Scientist: The binder covers a patch of strands and loops on a Bradyrhizobium DUF2190 family protein, where serines, threonines and aspartates mingle with a few hydrophobic side chains.

The target is: MAALSNLVNITARLADISAASTAYVASPVTGKLYSASSCLQGGITGSDCTWSMTINGVAVANSTVTVTASGSAAGDVDSIDFGQFDPPLVNKGDTLGFVSAGESSTTAAAQFSAVVRV

The starting helical minibinder is: SRRAEYLKRLIREARSLEELFRIINRIKNNYPGYPGSSKALRAYTKERRRWRGGEISLAEALRNIARAYREYYGNEDVDELADLLAEQVERLQ

Colleague: However plausible they look, the structures and binding effects here are computed, not measured.

Scientist: With the starting design as the reference, would L41I be considered an affinity-maturing change?

Colleague: No, it erodes predicted affinity. It moves a side-chain branch nearer the backbone of binder helix 3, but neither version docks convincingly, so contacts can't explain the loss.

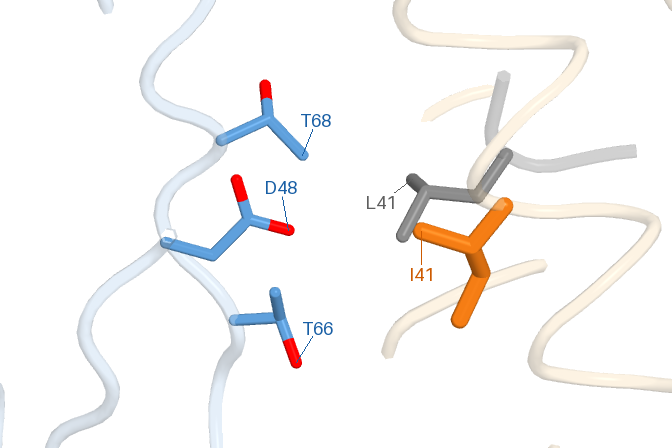
L41I near target Asp48, Thr66 and Thr68, with the old side chain gray, the new one orange and target residues blue. Only one of the repeated predictions is pictured each time, with dashes for its possible hydrogen bonds; the description keeps to bonds found in a majority of the models.

Scientist: Tell me if N25H compromises binding.

Colleague: Yes, predicted binding is compromised. A ring replaces a small amide in helix 2, and the binder's placement remains uncertain.

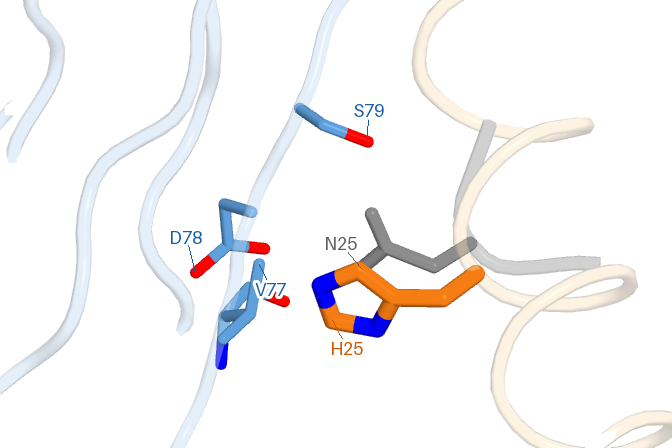
N25H near target Val77, Asp78 and Ser79.

Scientist: Is R9S/R26A/R52K neutral as far as binding goes?

Colleague: No, it's predicted to be detrimental. Helices 1 and 2 each lose a positive charge and helix 3 swaps one for another, with no reliable complex to show which matters.

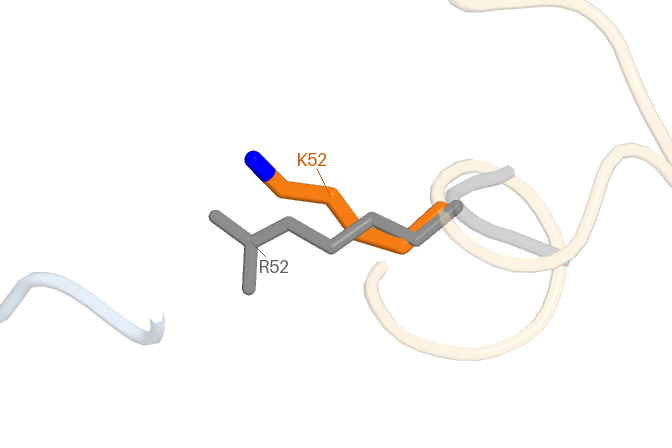
R52K, with the old binder laid onto the new pose and no target residue close enough to draw.

Scientist: Does N25L/K28Y/R52K make a better or a worse binder?

Colleague: A worse one, in the prediction. Helix 2 becomes more hydrophobic, but there is still no dependable interface to interpret.

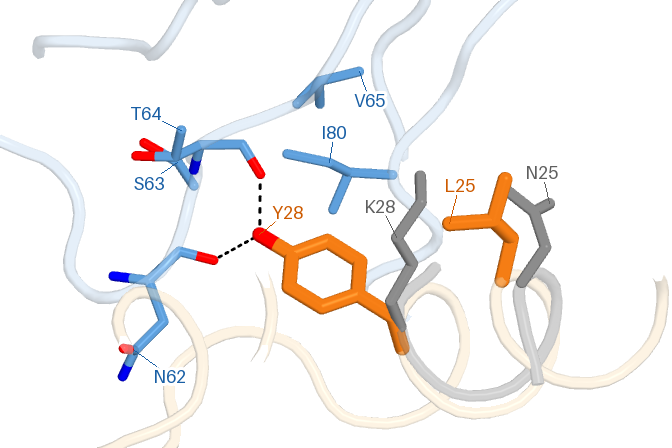
N25L/K28Y near target Asn62, Ser63, Thr64, Val65 and Ile80, with the old binder laid onto the new pose.

Scientist: Would T45G mature affinity?

Colleague: Yes, predicted affinity improves, and this becomes the reference. A credible complex appears, with Gly45 in binder helix 3 grazing target Thr68, Ser70 and Gly71. Removing the side chain may let the helix approach that loop.

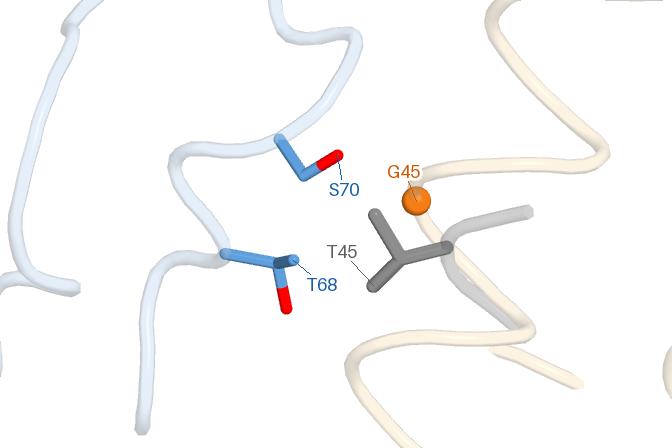
T45G near target Thr68 and Ser70.

Scientist: Tell me if N30L/R48L compromises binding.

Colleague: Yes, severely, the prediction says, and the docking becomes unreliable. In the reference, binder Asn30 hydrogen-bonds to target Asp81. Binder Arg48 forms a salt bridge with target Asp76 and hydrogen-bonds to the backbone of Thr68, Ser70 and Gly71. Leucine can do neither job, though either edit could be responsible.

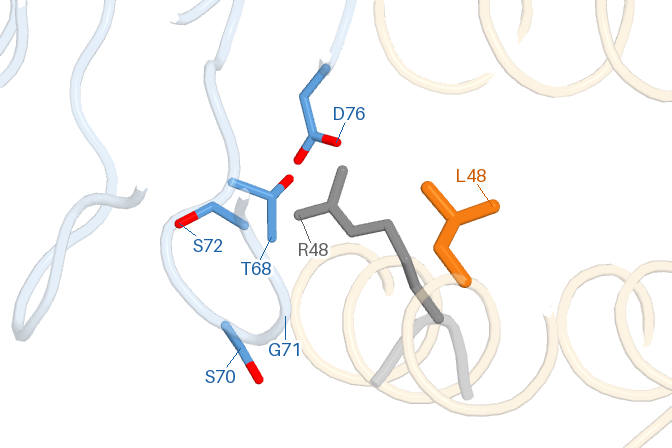
R48L near target Thr68, Ser70, Gly71, Ser72 and Asp76.

Scientist: Is R3M a neutral change?

Colleague: No, it's predicted to be highly beneficial, and becomes the reference. In binder helix 1, Arg3 rests against target Phe85, whereas Met3 lies against Asp81 too. A flexible, uncharged side chain probably suits that aromatic neighbor. Binder Asn29 also settles against target Ser79 and Ile80, and binder Asn30 against Ile80, although Asn29 loses its hydrogen bond to the target's Thr66 backbone.

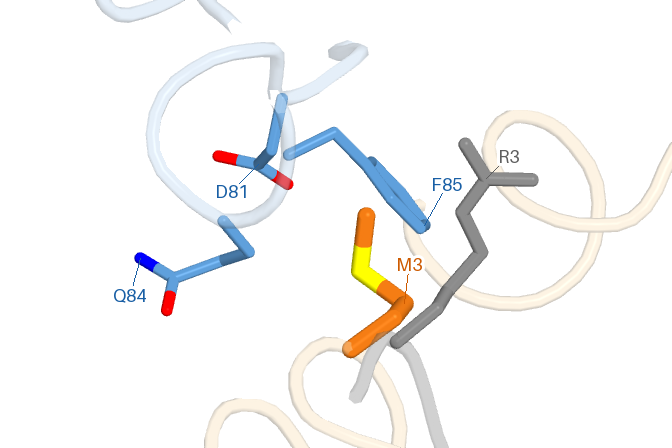
R3M near target Asp81, Gln84 and Phe85.

Scientist: Could you assess whether N30K/Y44V/R49N gives a better or a worse binder?

Colleague: A much worse predicted binder, with no trustworthy placement. In the reference, binder Asn30 hydrogen-bonds to both backbone and side chain of target Asp81, binder Tyr44 leans on target Thr68, and binder Arg49 hydrogen-bonds to target Ser70. Lysine could pair with an aspartate but can't accept hydrogen bonds as an amide does. That is just one candidate explanation.

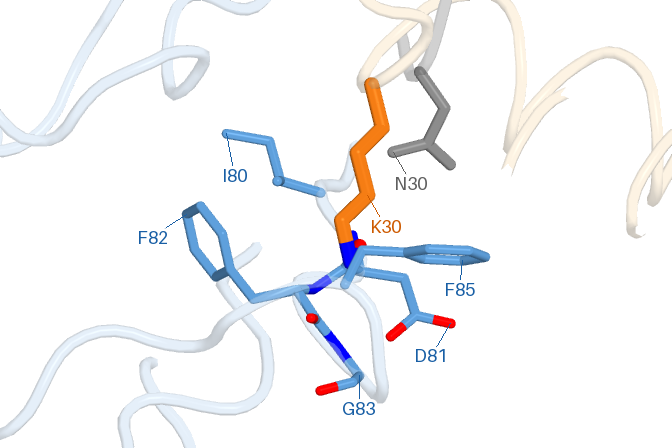
N30K near target Ile80, Asp81, Phe82, Gly83 and Phe85.

Scientist: Would N29L count as affinity-maturing?

Colleague: No, predicted affinity falls sharply and the docking turns uncertain. Asn29 in binder helix 2 nestles against target Val65, Ser79 and Ile80 while hydrogen-bonding to the Ser79 backbone. Leucine is similar in size and seems suited to the hydrophobic neighbors, but the strand's exposed backbone apparently needs a polar partner.

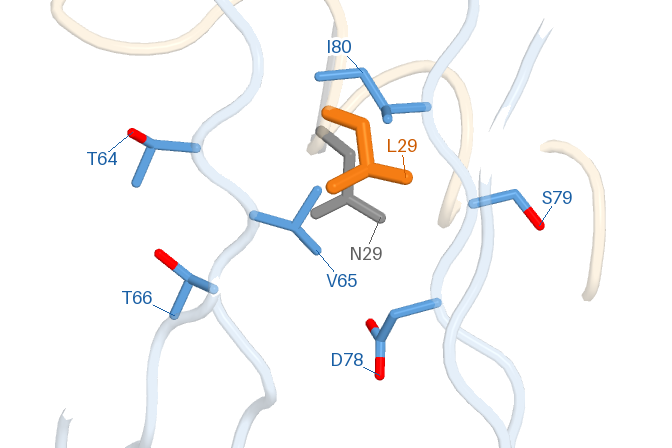
N29L near target Thr64, Val65, Thr66, Asp78, Ser79 and Ile80, with the variant laid onto the earlier design's pose.

Scientist: Tell me if R48K/R49A/R63I compromises binding.

Colleague: It doesn't; it strengthens predicted binding and becomes the reference. Binder Lys48 keeps the salt bridge to target Asp76, trading arginine's bonds to the loop backbone for one to Thr68. Binder Ala49 gives up the hydrogen bond to target Ser70, while position 63 in helix 4 stays off the interface.

Binder Gly45's backbone now bonds to target Ser70 and binder Asn29 to target Asp78, while binder Tyr6 loses its bond to target Asp81. Smaller side chains may fit the loop better, but no edit is isolated.

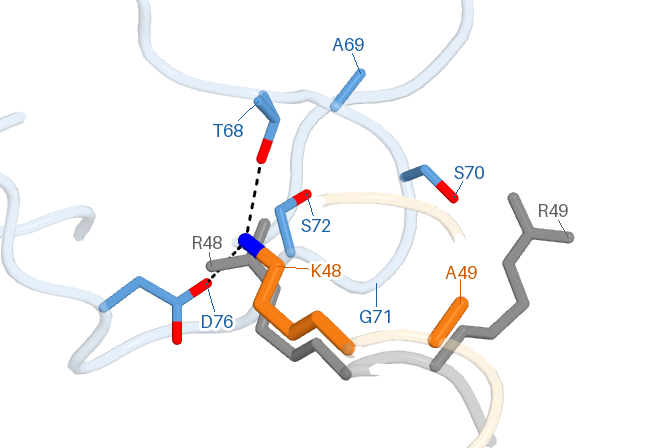
R48K/R49A near target Thr68, Ala69, Ser70, Gly71, Ser72 and Asp76.

Scientist: Is E71R neutral for binding?

Colleague: Yes, about neutral in the prediction, so the reference stays. The charge reverses in binder helix 4, where neither side chain holds a target contact. Binder Arg52 newly touches target Ala73, without evident benefit.

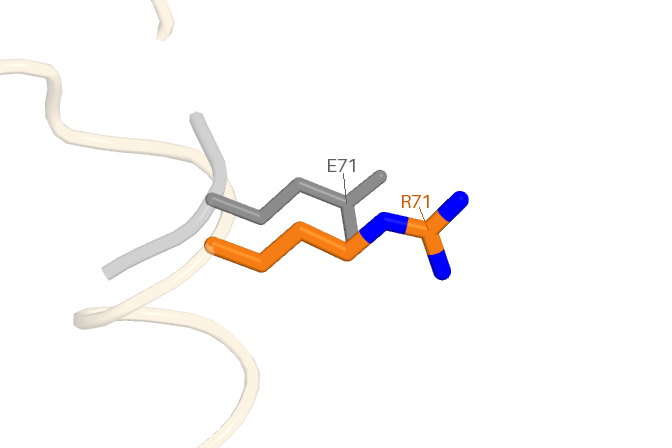
E71R, with no target residue close enough to draw.

Scientist: Does R26H make a better or a worse binder?

Colleague: A far worse one, as modelled. Binder Arg26 hydrogen-bonds to target Ser79 and forms a salt bridge with Asp81. His26 merely rests against Ser79, probably because it is shorter and mostly uncharged. Binder Asn25 also loses contacts with target Asp78 and Ser79, and binder Arg2 with target Gln84.

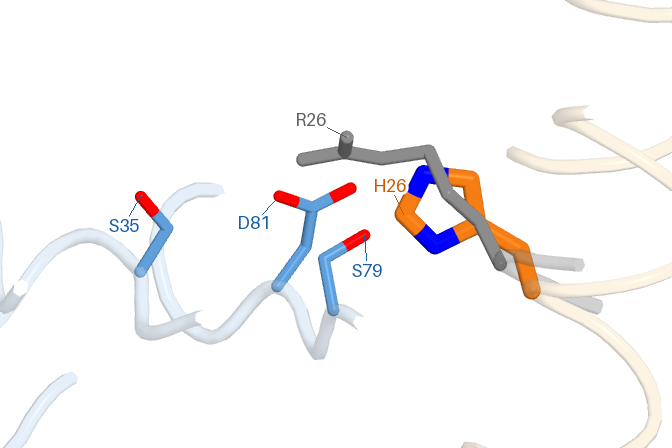
R26H near target Ser35, Ser79 and Asp81.

Scientist: Would L85I mature affinity?

Colleague: No, predicted affinity stays about flat, and the reference stands. Neither side chain in binder helix 5 engages the target. Binder Asn29 simply trades its hydrogen bond to target Asp78 for one to the Thr66 backbone.

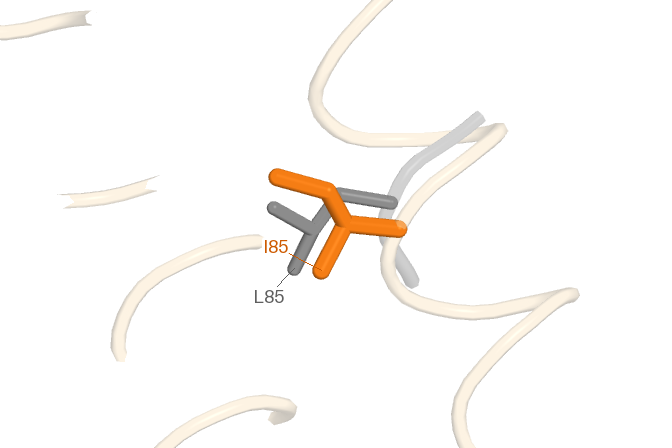
L85I, with no target residue close enough to draw.

Scientist: Tell me if P32G/L41I compromises binding.

Colleague: It doesn't; predicted binding strengthens, making this the reference. Binder position 41 contacts target Thr66 before and after, and loop position 32 has no lasting contact. Binder Ala49 settles onto target Ser70, but binder Asn30, Tyr44 and Gly45 give up contacts with target Ile80, Thr68 and Ser70, respectively.

Those changes don't readily explain the gain. Glycine may relax the loop, or L41I, unfavorable in the starting design, may behave differently here.

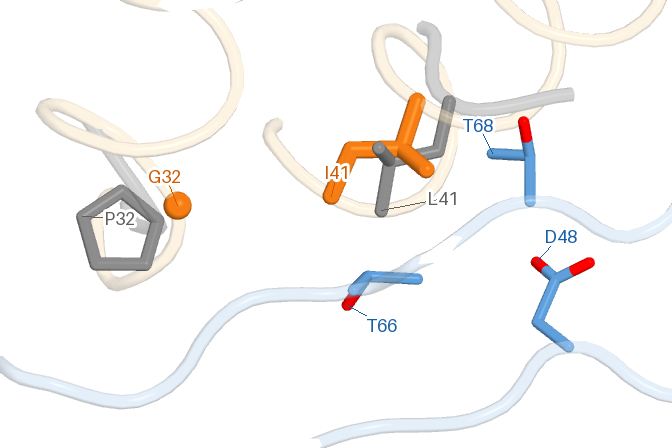
L41I and P32G, with target Asp48, Thr66 and Thr68.

Scientist: Is M3I/N25E/K28Y a neutral change?

Colleague: No, it's predicted to be very detrimental, leaving no convincing complex. In the reference, binder Met3 lies against target Asp81, Gln84 and Phe85. Binder Asn25 hydrogen-bonds to target Asp78 and the Val77 and Ser79 backbone. Binder Lys28 pairs with Asp78 and bonds to the target's Thr66 backbone. Adding a negative charge while removing a positive one could repel Asp78, though isoleucine's branched shape may also contribute.

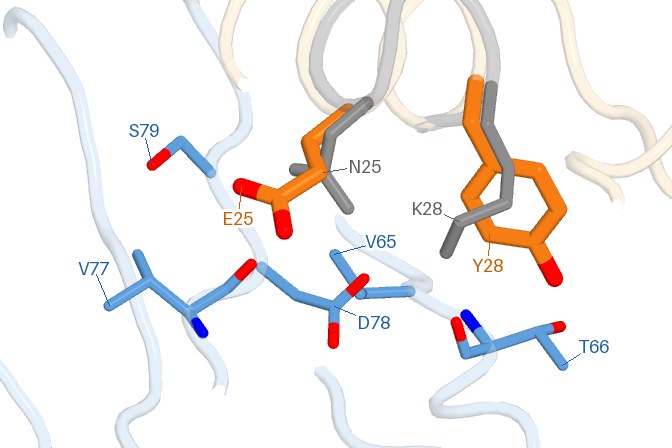
N25E/K28Y near target Val65, Thr66, Val77, Asp78 and Ser79, with the variant laid onto the earlier design's pose.

Scientist: Does I41L/Y44K give a better or a worse binder?

Colleague: A much worse one by prediction, with its placement in doubt. In the reference, binder Ile41 sits against target Thr66, while binder Tyr44 only brushes target Thr68. Earlier designs dock with Leu41, which casts suspicion on Lys44, but these light contacts don't settle it.

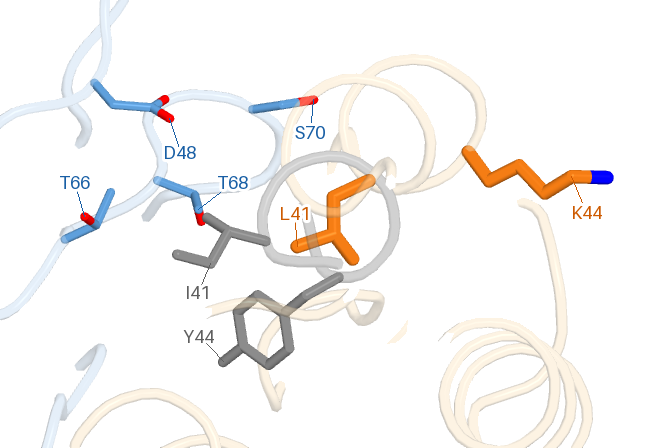
I41L/Y44K near target Asp48, Thr66, Thr68 and Ser70, with the variant laid onto the earlier design's pose.

Scientist: Which design is best overall?

Colleague: The one carrying R3M/P32G/L41I/T45G/R48K/R49A/R63I. Its predicted binding is far better than the start's, and its interface is modelled with confidence.

Its sequence is: SRMAEYLKRLIREARSLEELFRIINRIKNNYGGYPGSSKAIRAYGKEKARWRGGEISLAEALINIARAYREYYGNEDVDELADLLAEQVERLQ

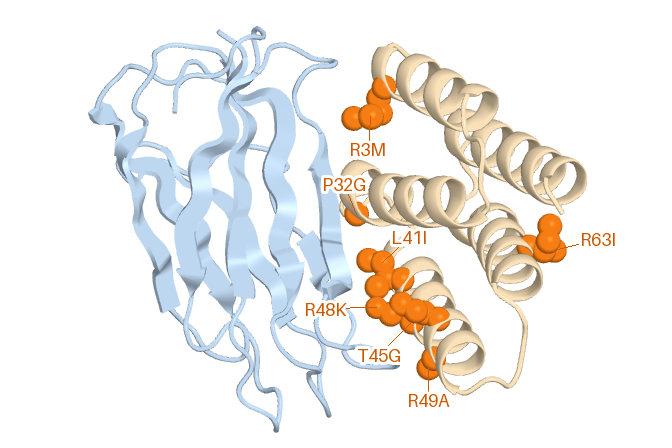
The whole final complex, with the target pale blue, the binder pale orange and side chains that differ from the start as orange spheres.

Scientist: So what does this target want from a binder?

Colleague: The predictions favor positive side chains facing its aspartates: binder Arg26 at target Asp81, Lys28 at Asp78, and Lys48 and Arg52 at Asp76. They favor small amides at binder positions 25, 29 and 30, hydrogen-bonding along the target strand from Val77 to Asp81. Around that polar center, they favor binder Met3 against target Phe85, a branched hydrophobic residue at 41 against target Thr66, and glycine at 45, perhaps with alanine at 49, to leave room for the target's Ser70 loop.

The clearest things to avoid are leucine at binder position 29 and histidine at 26. Replacing the binder's Asn30 or Tyr44, or removing positive charge near target Asp76 or Asp78, also looks risky, though that evidence comes from combined edits.